Side-chain replacements in a minibinder against an Amycolatopsis anti-sigma factor antagonist

The target was an anti-sigma factor antagonist from Amycolatopsis, and the binder was a helical miniprotein of 75 residues.

Target sequence: MLIVDGDLDLHTAPAARQAIEAALSRRPRRLIVDLTHVQFLNSAGLEVLLAAHRKAAPHTDFRLVATTRTVFRPLQITGLHEQLIIHGSRSAAIATSAGTDDDSPARRPRPGH

Starting binder sequence: SPSFKELINIAAEALRIYLEESEDLAALLDERERFVIEEVEDSAYKSIILNFIKRLRKMKEEEIKDALYYPNPND

A model of the two together, with the target as the first chain:
Amino acid sequence: MLIVDGDLDLHTAPAARQAIEAALSRRPRRLIVDLTHVQFLNSAGLEVLLAAHRKAAPHTDFRLVATTRTVFRPLQITGLHEQLIIHGSRSAAIATSAGTDDDSPARRPRPGH
Amino acid sequence: SPSFKELINIAAEALRIYLEESEDLAALLDERERFVIEEVEDSAYKSIILNFIKRLRKMKEEEIKDALYYPNPND
Repeated sequence: MLIVDGDLDLHTAPAARQAIEAALSRRPRRLIVDLTHVQFLNSAGLEVLLAAHRKAAPHTDFRLVATTRTVFRPLQITGLHEQLIIHGSRSAAIATSAGTDDDSPARRPRPGH
Repeated sequence: SPSFKELINIAAEALRIYLEESEDLAALLDERERFVIEEVEDSAYKSIILNFIKRLRKMKEEEIKDALYYPNPND
């Protein structure tokens, strides 16, 4: 299991894409992308995340951590939150078993949904 | 064919035009929906963008303003 974490400012989408693709080339069972420190998520960033999801399938269980409204809201508005597995915390993303029977969608970021 | 980013931006532009030019939002979205149906070959991208357009149709004006001026998901 790999955790990709850092200041992903999604106006730097090419760098984010490259980092995610490098992580996926290792063929992990799970890749968690933690978006906690991302301040802006725009359509370029959404494209990176969707491409990662499609490239990960079916070998890598691709999951997001989205803890802020600035990150979760774009995913919600576009409906991508229905396609992606999103957790409100890193611990939740780590603790959930590889999503064989886990049909629980991501919860809203803590606290105050 | 258009990229996913371009498709998101094409659909979201309808919101900007509606607010700035007082045009008929439903007509703007209908036009973009037809474009997606006709021009997008990737069935997964098509399904996602059509669902996005469906969500935009249901937005109230306050939600539209919030979506455009919030750190922008609709670039």

The site on the target was mainly helical. It combined a nonpolar surface, formed by L46, L50, I77 and L80, with polar residues such as N42 and S43 and the charged side chains of E47, R54, R69, R73 and E82.

All structures and effects on binding were computed, not measured. Each step was compared with the reference, the best design up to that point, beginning with the starting binder. All replacements were in the binder.

1. The K5Y change seemed to hurt predicted binding. In helix 1, K5 had rested against target S43, A44 and E47, with a backbone hydrogen bond to E47. The variant could not be placed reliably, but a rigid aromatic ring may have suited this polar, acidic spot less well than a flexible cation. K5 was kept.

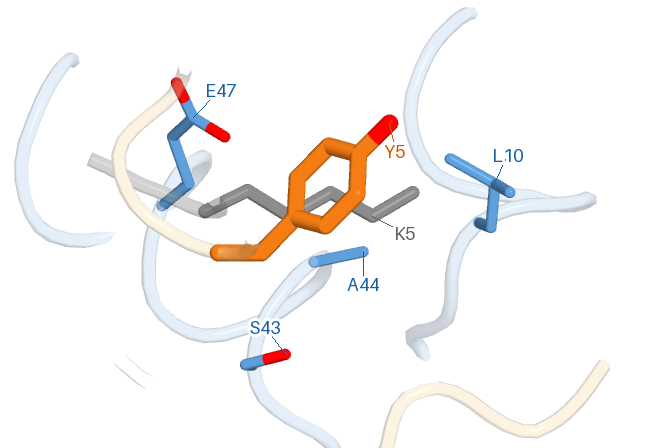
K5Y, with the old side chain in gray, the new one in orange and target L10, S43, A44 and E47 in blue. Only one of the repeated predictions is pictured each time, with dashes for its possible hydrogen bonds; the description keeps to bonds found in a majority of the models.

2. D66W was expected to weaken the complex with the target. D66, in helix 4, had formed a salt bridge with target R69. Tryptophan offered no negative charge to pair with arginine, a plausible cause of the decline, although its own placement was uncertain. The reference stood.

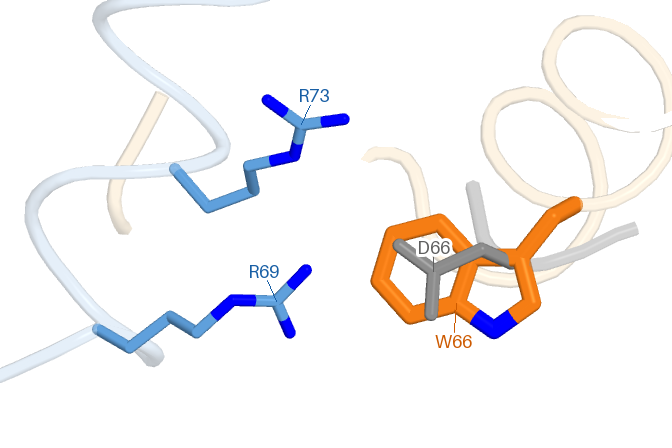
D66W overlaid on the earlier pose, with target R69 and R73.

3. R55V likely disfavored complex formation, by a large predicted margin. From helix 3, R55 had lain against target G79 and formed a salt bridge with E82. Valine had neither the reach nor the charge to do the same, which may explain why no dependable binding arrangement emerged. R55 stayed.

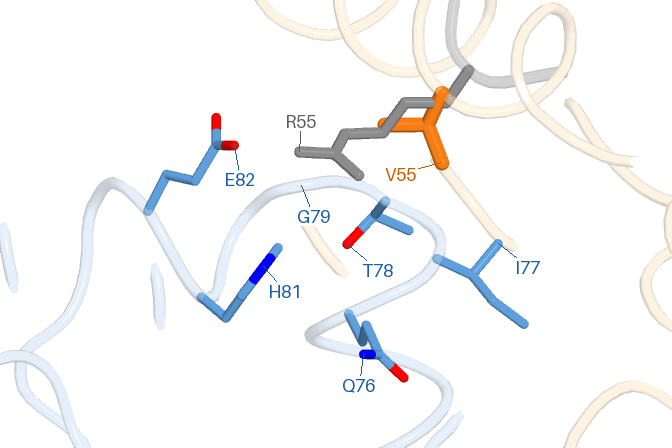
R55V overlaid on the earlier pose, with target residues including Q76, G79 and E82.

4. The D42Y change appeared to hurt modelled binding badly. The binder's loop residue D42 had paired with target R54. Exchanging a small carboxylate for a bulky neutral ring presumably cost that salt bridge, though the new contacts could not be established. The replacement was dropped.

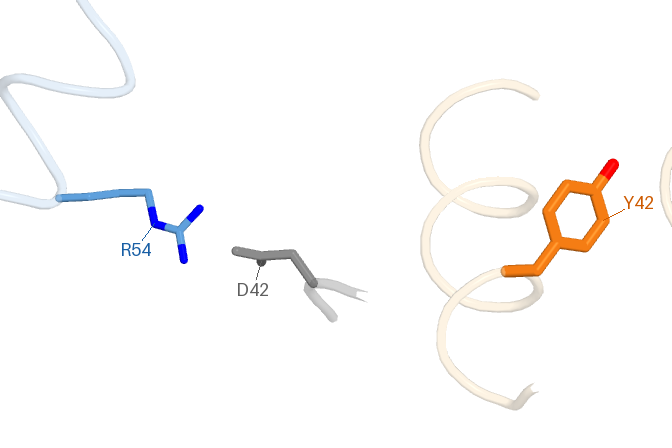
D42Y overlaid on the earlier pose, beside target R54.

5. D75Q was expected to strengthen the complex, and the variant became the reference. The C-terminal D75 had touched and hydrogen-bonded to target N42, whereas Q75 held no consistent contact at this stage. Removing a negative charge may have mattered, but the contacts did not explain the gain.

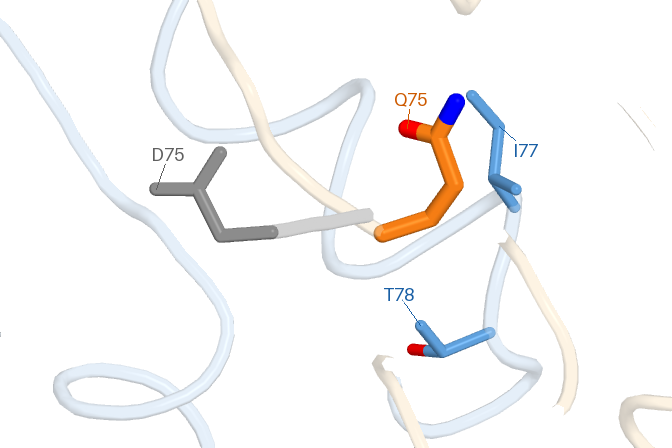
D75Q, with the old binder overlaid on the new pose and target I77 and T78 drawn.

6. N9E+Y70R likely disfavored complex formation strongly in the model. N9 in helix 1 had hydrogen-bonded to target S43, and Y70 in helix 4 had leaned on target R69 and T70. Glutamate may have disturbed the hydrogen bond, and arginine may have been repelled by R69. With no trustworthy pose and both made together, neither could be singled out, and neither was kept.

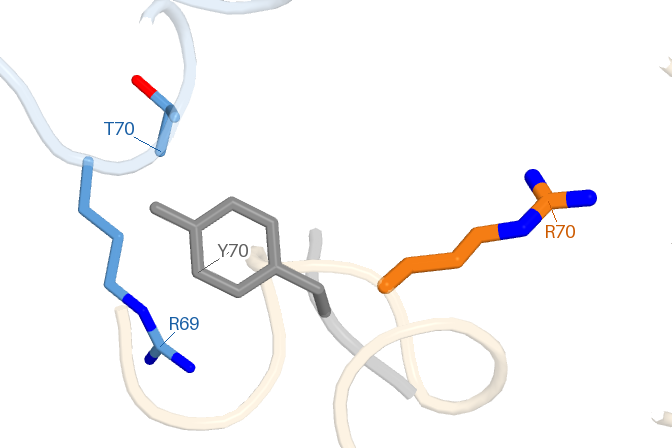
The Y70R replacement, with target R69 and T70.

7. The F4R change seemed to do great harm to predicted binding. F4, in helix 1, had nestled among target L46, E47, L50 and L80, with a backbone hydrogen bond to E47. The variant found no settled position, probably because a charged group was a poor substitute for a ring among leucines. F4 was retained.

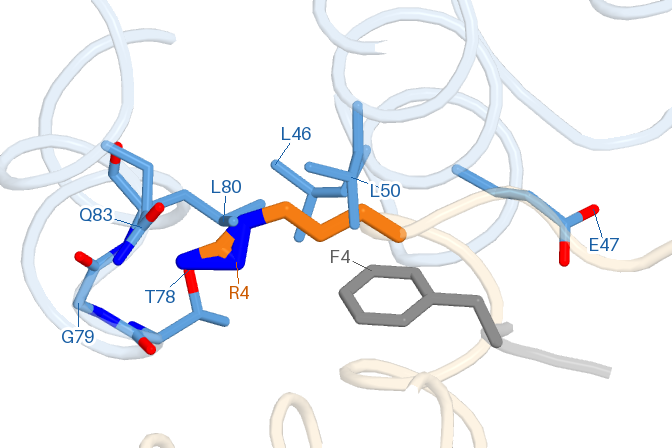
F4R overlaid on the earlier pose, with target residues including L46, E47, L50 and L80.

8. R55Q+D66Y was expected to weaken the complex severely. In the reference, R55 paired with target E82 and touched G79, while D66 paired with target R69 and R73. Both new side chains were neutral, and the binding geometry became uncertain. Lost charge pairing would fit steps 2 and 3, although the share of each replacement was unknown. Both were discarded.

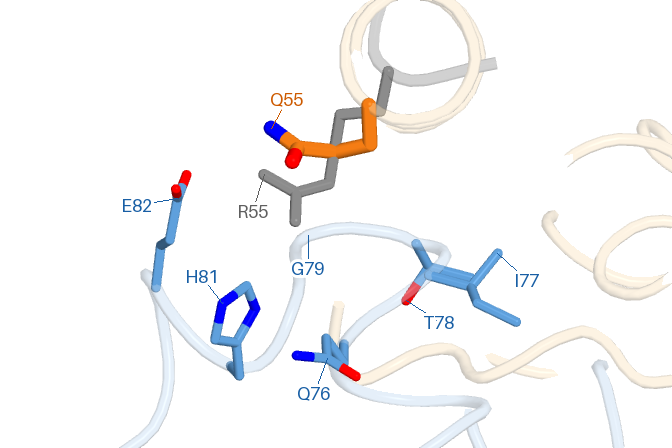
R55Q overlaid on the earlier pose, with target residues including Q76, G79 and E82.

9. D66L likely disfavored complex formation, with a large computed loss, and was not kept. Leucine was close to aspartate in size but could not form its salt bridges with target R69 and R73. No reliable pose resulted. Taken with D66W, this pointed to the missing charge more than to excess bulk.

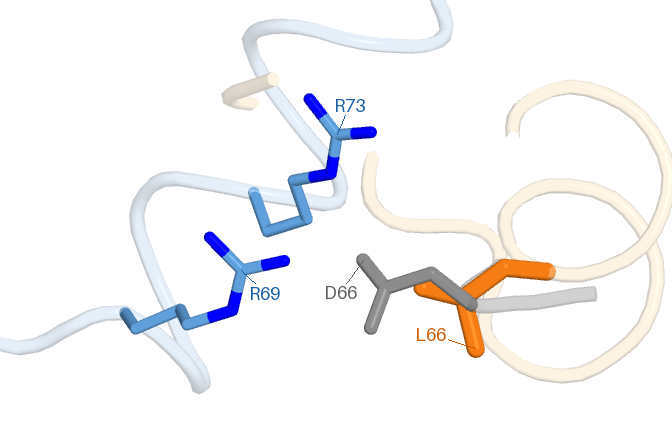
D66L overlaid on the earlier pose, with target R69 and R73.

10. The Y45H change seemed to hurt predicted binding greatly. Y45, in helix 3, had lain against target L50 and R54. The smaller, more polar histidine ring may have covered that surface poorly, though the model was too uncertain to show it. Tyrosine remained.

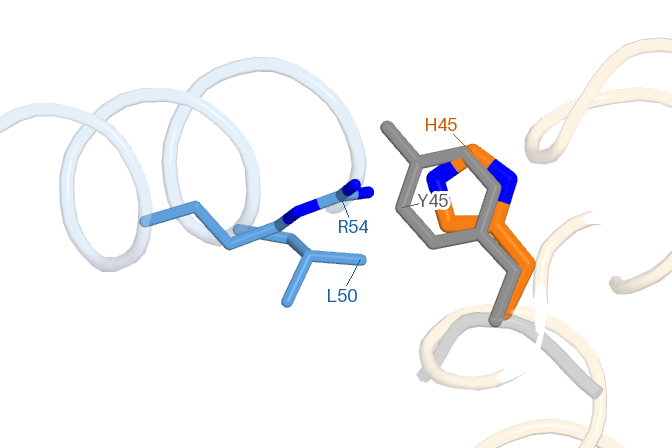
Y45H beside target L50 and R54.

11. N72G was expected to weaken the complex markedly, and was set aside. The loop residue N72 had only grazed target N42, so its contacts did not account for the loss of a well-defined pose. Glycine may have made the binder's C-terminal loop too mobile.

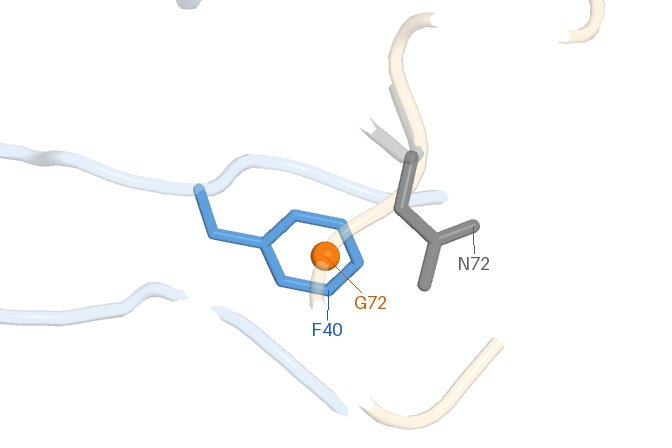
N72G overlaid on the earlier pose, with target F40.

12. D42E likely disfavored complex formation to a large degree in the prediction. Glutamate preserved the charge with which D42 had engaged target R54, yet the variant could not be positioned with confidence. Together with D42Y, this suggested that the loop needed aspartate's short reach or conformational preferences, and that charge alone was insufficient. D42 stayed.

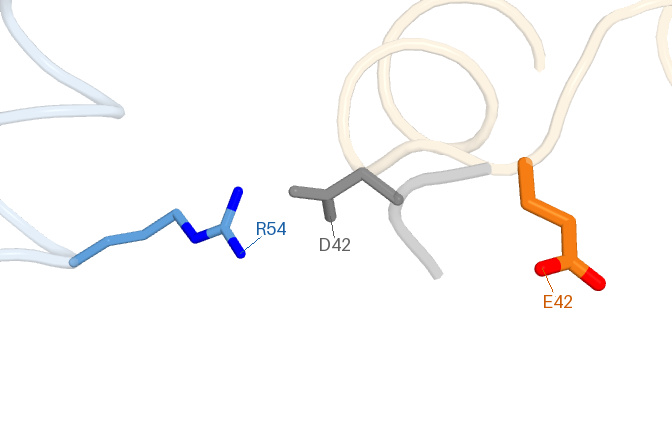
D42E overlaid on the earlier pose, beside target R54.

13. The A44T change seemed to help predicted binding and joined D75Q in the reference. The binder's A44, in helix 3, had scarcely reached target R54. T44 settled against that arginine, while binder Y45 lost its contact with it. The somewhat larger threonine probably gave the long R54 side chain a better surface to rest on.

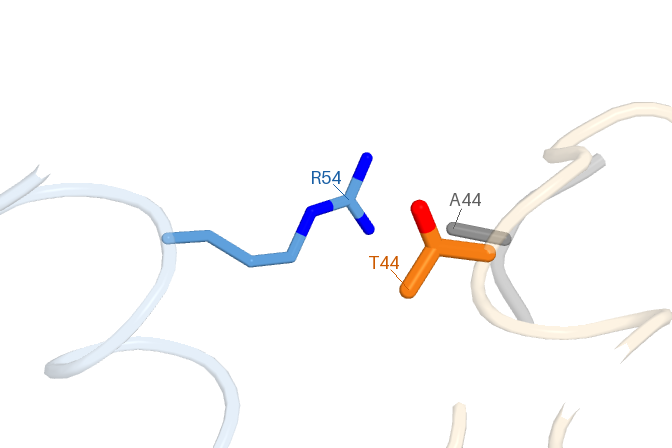
A44T beside target R54.

14. I8V was expected to leave the complex essentially unchanged. I8, in helix 1, had touched target S43 and T78, and the shorter valine kept only S43. Elsewhere, binder Q75 gained contact with target F40, and binder N51 lost a hydrogen bond to target E82. These shifts may have been minor or may have cancelled. The reference kept I8.

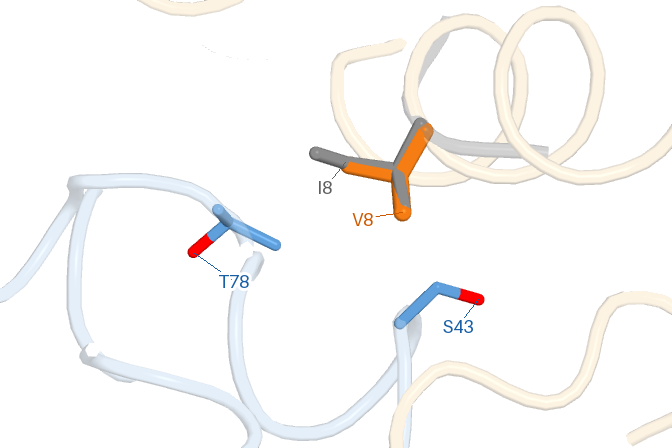
I8V with target S43 and T78.

15. A67G likely disfavored complex formation sharply in the model, and was rejected. A67, in helix 4, had made only glancing contact with target I77, too little to explain why the variant lacked a credible pose. Glycine favors helices much less than alanine does, so a loosened helix was a possible cause.

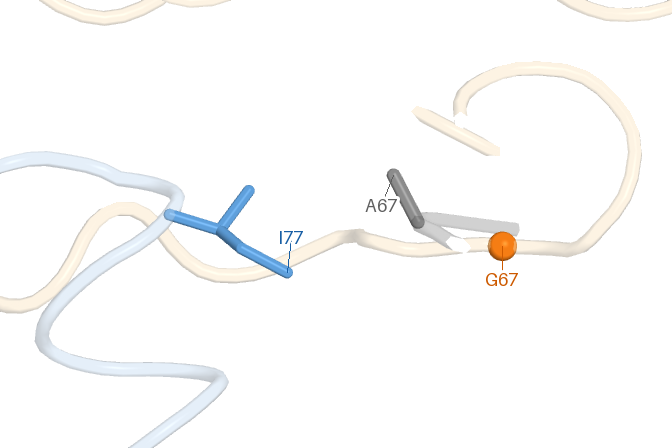
A67G overlaid on the earlier pose, near target I77.

16. The N9R change appeared to hurt computed binding severely. N9 had hydrogen-bonded to target S43, and no firm contacts could be assigned to arginine. A compact neutral amide may have fitted here better than a longer charged group, a reading also compatible with N9E in step 6. N9 was kept.

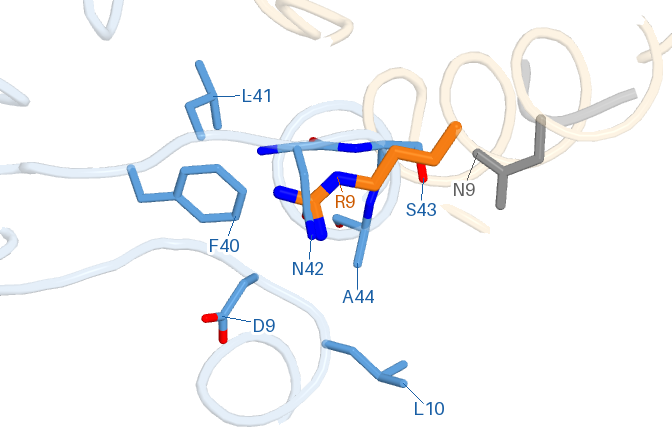
N9R overlaid on the earlier pose, with target residues including F40, N42 and S43.

17. D66E+P71F was expected to strengthen the complex greatly, and the variant became the reference. D66 had by then paired only with target R73, whereas E66 bridged R69 and R73 and also touched I77. The loop residue P71 had merely brushed target L41, P74 and I77, whereas F71 lay against N42, S43, L46, P74, I77 and T78. Binder R55 also gained a hydrogen bond to the backbone of target Q76, and binder Y69 and Y70 gained contacts with target F40 and I77, respectively. The longer acid plausibly reached the arginines more easily while the ring filled underused space, but neither replacement was tested alone.

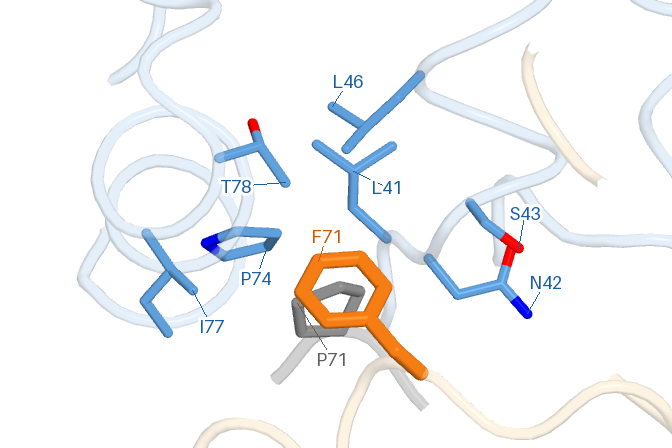
P71F among target L41, N42, S43, L46, P74, I77 and T78.

The best design overall carried A44T+D66E+P71F+D75Q. Its predicted binding was far better than that of the start, and its interface was modelled with confidence. In this complex, binder Q75 rested on target F40 and made backbone hydrogen bonds with target L10 and N42.

Final binder sequence: SPSFKELINIAAEALRIYLEESEDLAALLDERERFVIEEVEDSTYKSIILNFIKRLRKMKEEEIKEALYYFNPNQ

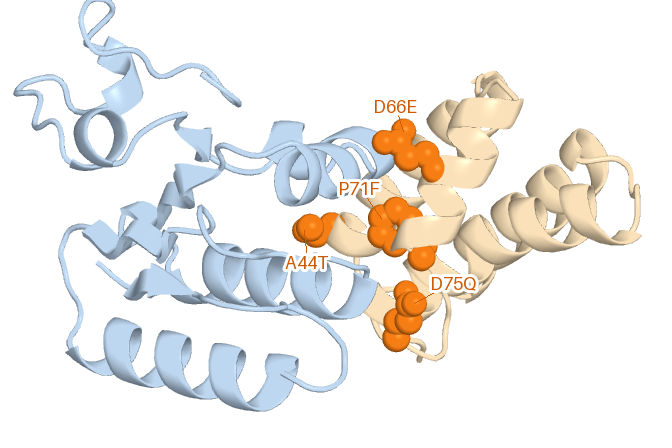
The final complex, with the target in pale blue, the binder in pale orange and the side chains that differ from the start as orange spheres.

The predictions favored a binder that covered the target's nonpolar surface with aromatic and aliphatic side chains. Binder F4, Y45 and I48 lay around target L50, while F52, Y70 and F71 gathered around target I77, although I48 and F52 were never varied. Complementary charges flanked this surface: aspartate at binder position 42 for target R54, arginine at 55 for target E82, and an acid at 66 for target R69 and R73, with glutamate faring best in the company of F71. Neutral polar side chains were favored at binder positions 9 (asparagine), 44 (threonine) and 75 (glutamine), and position 8 accepted either isoleucine or valine.

The predictions disfavored neutral replacements of the salt-bridging residues, a longer acid at binder position 42, arginine at 4 or 9, tyrosine in place of K5 and histidine in place of Y45. They also weighed against glycine at 67 or 72, even though the original side chains there hardly met the target.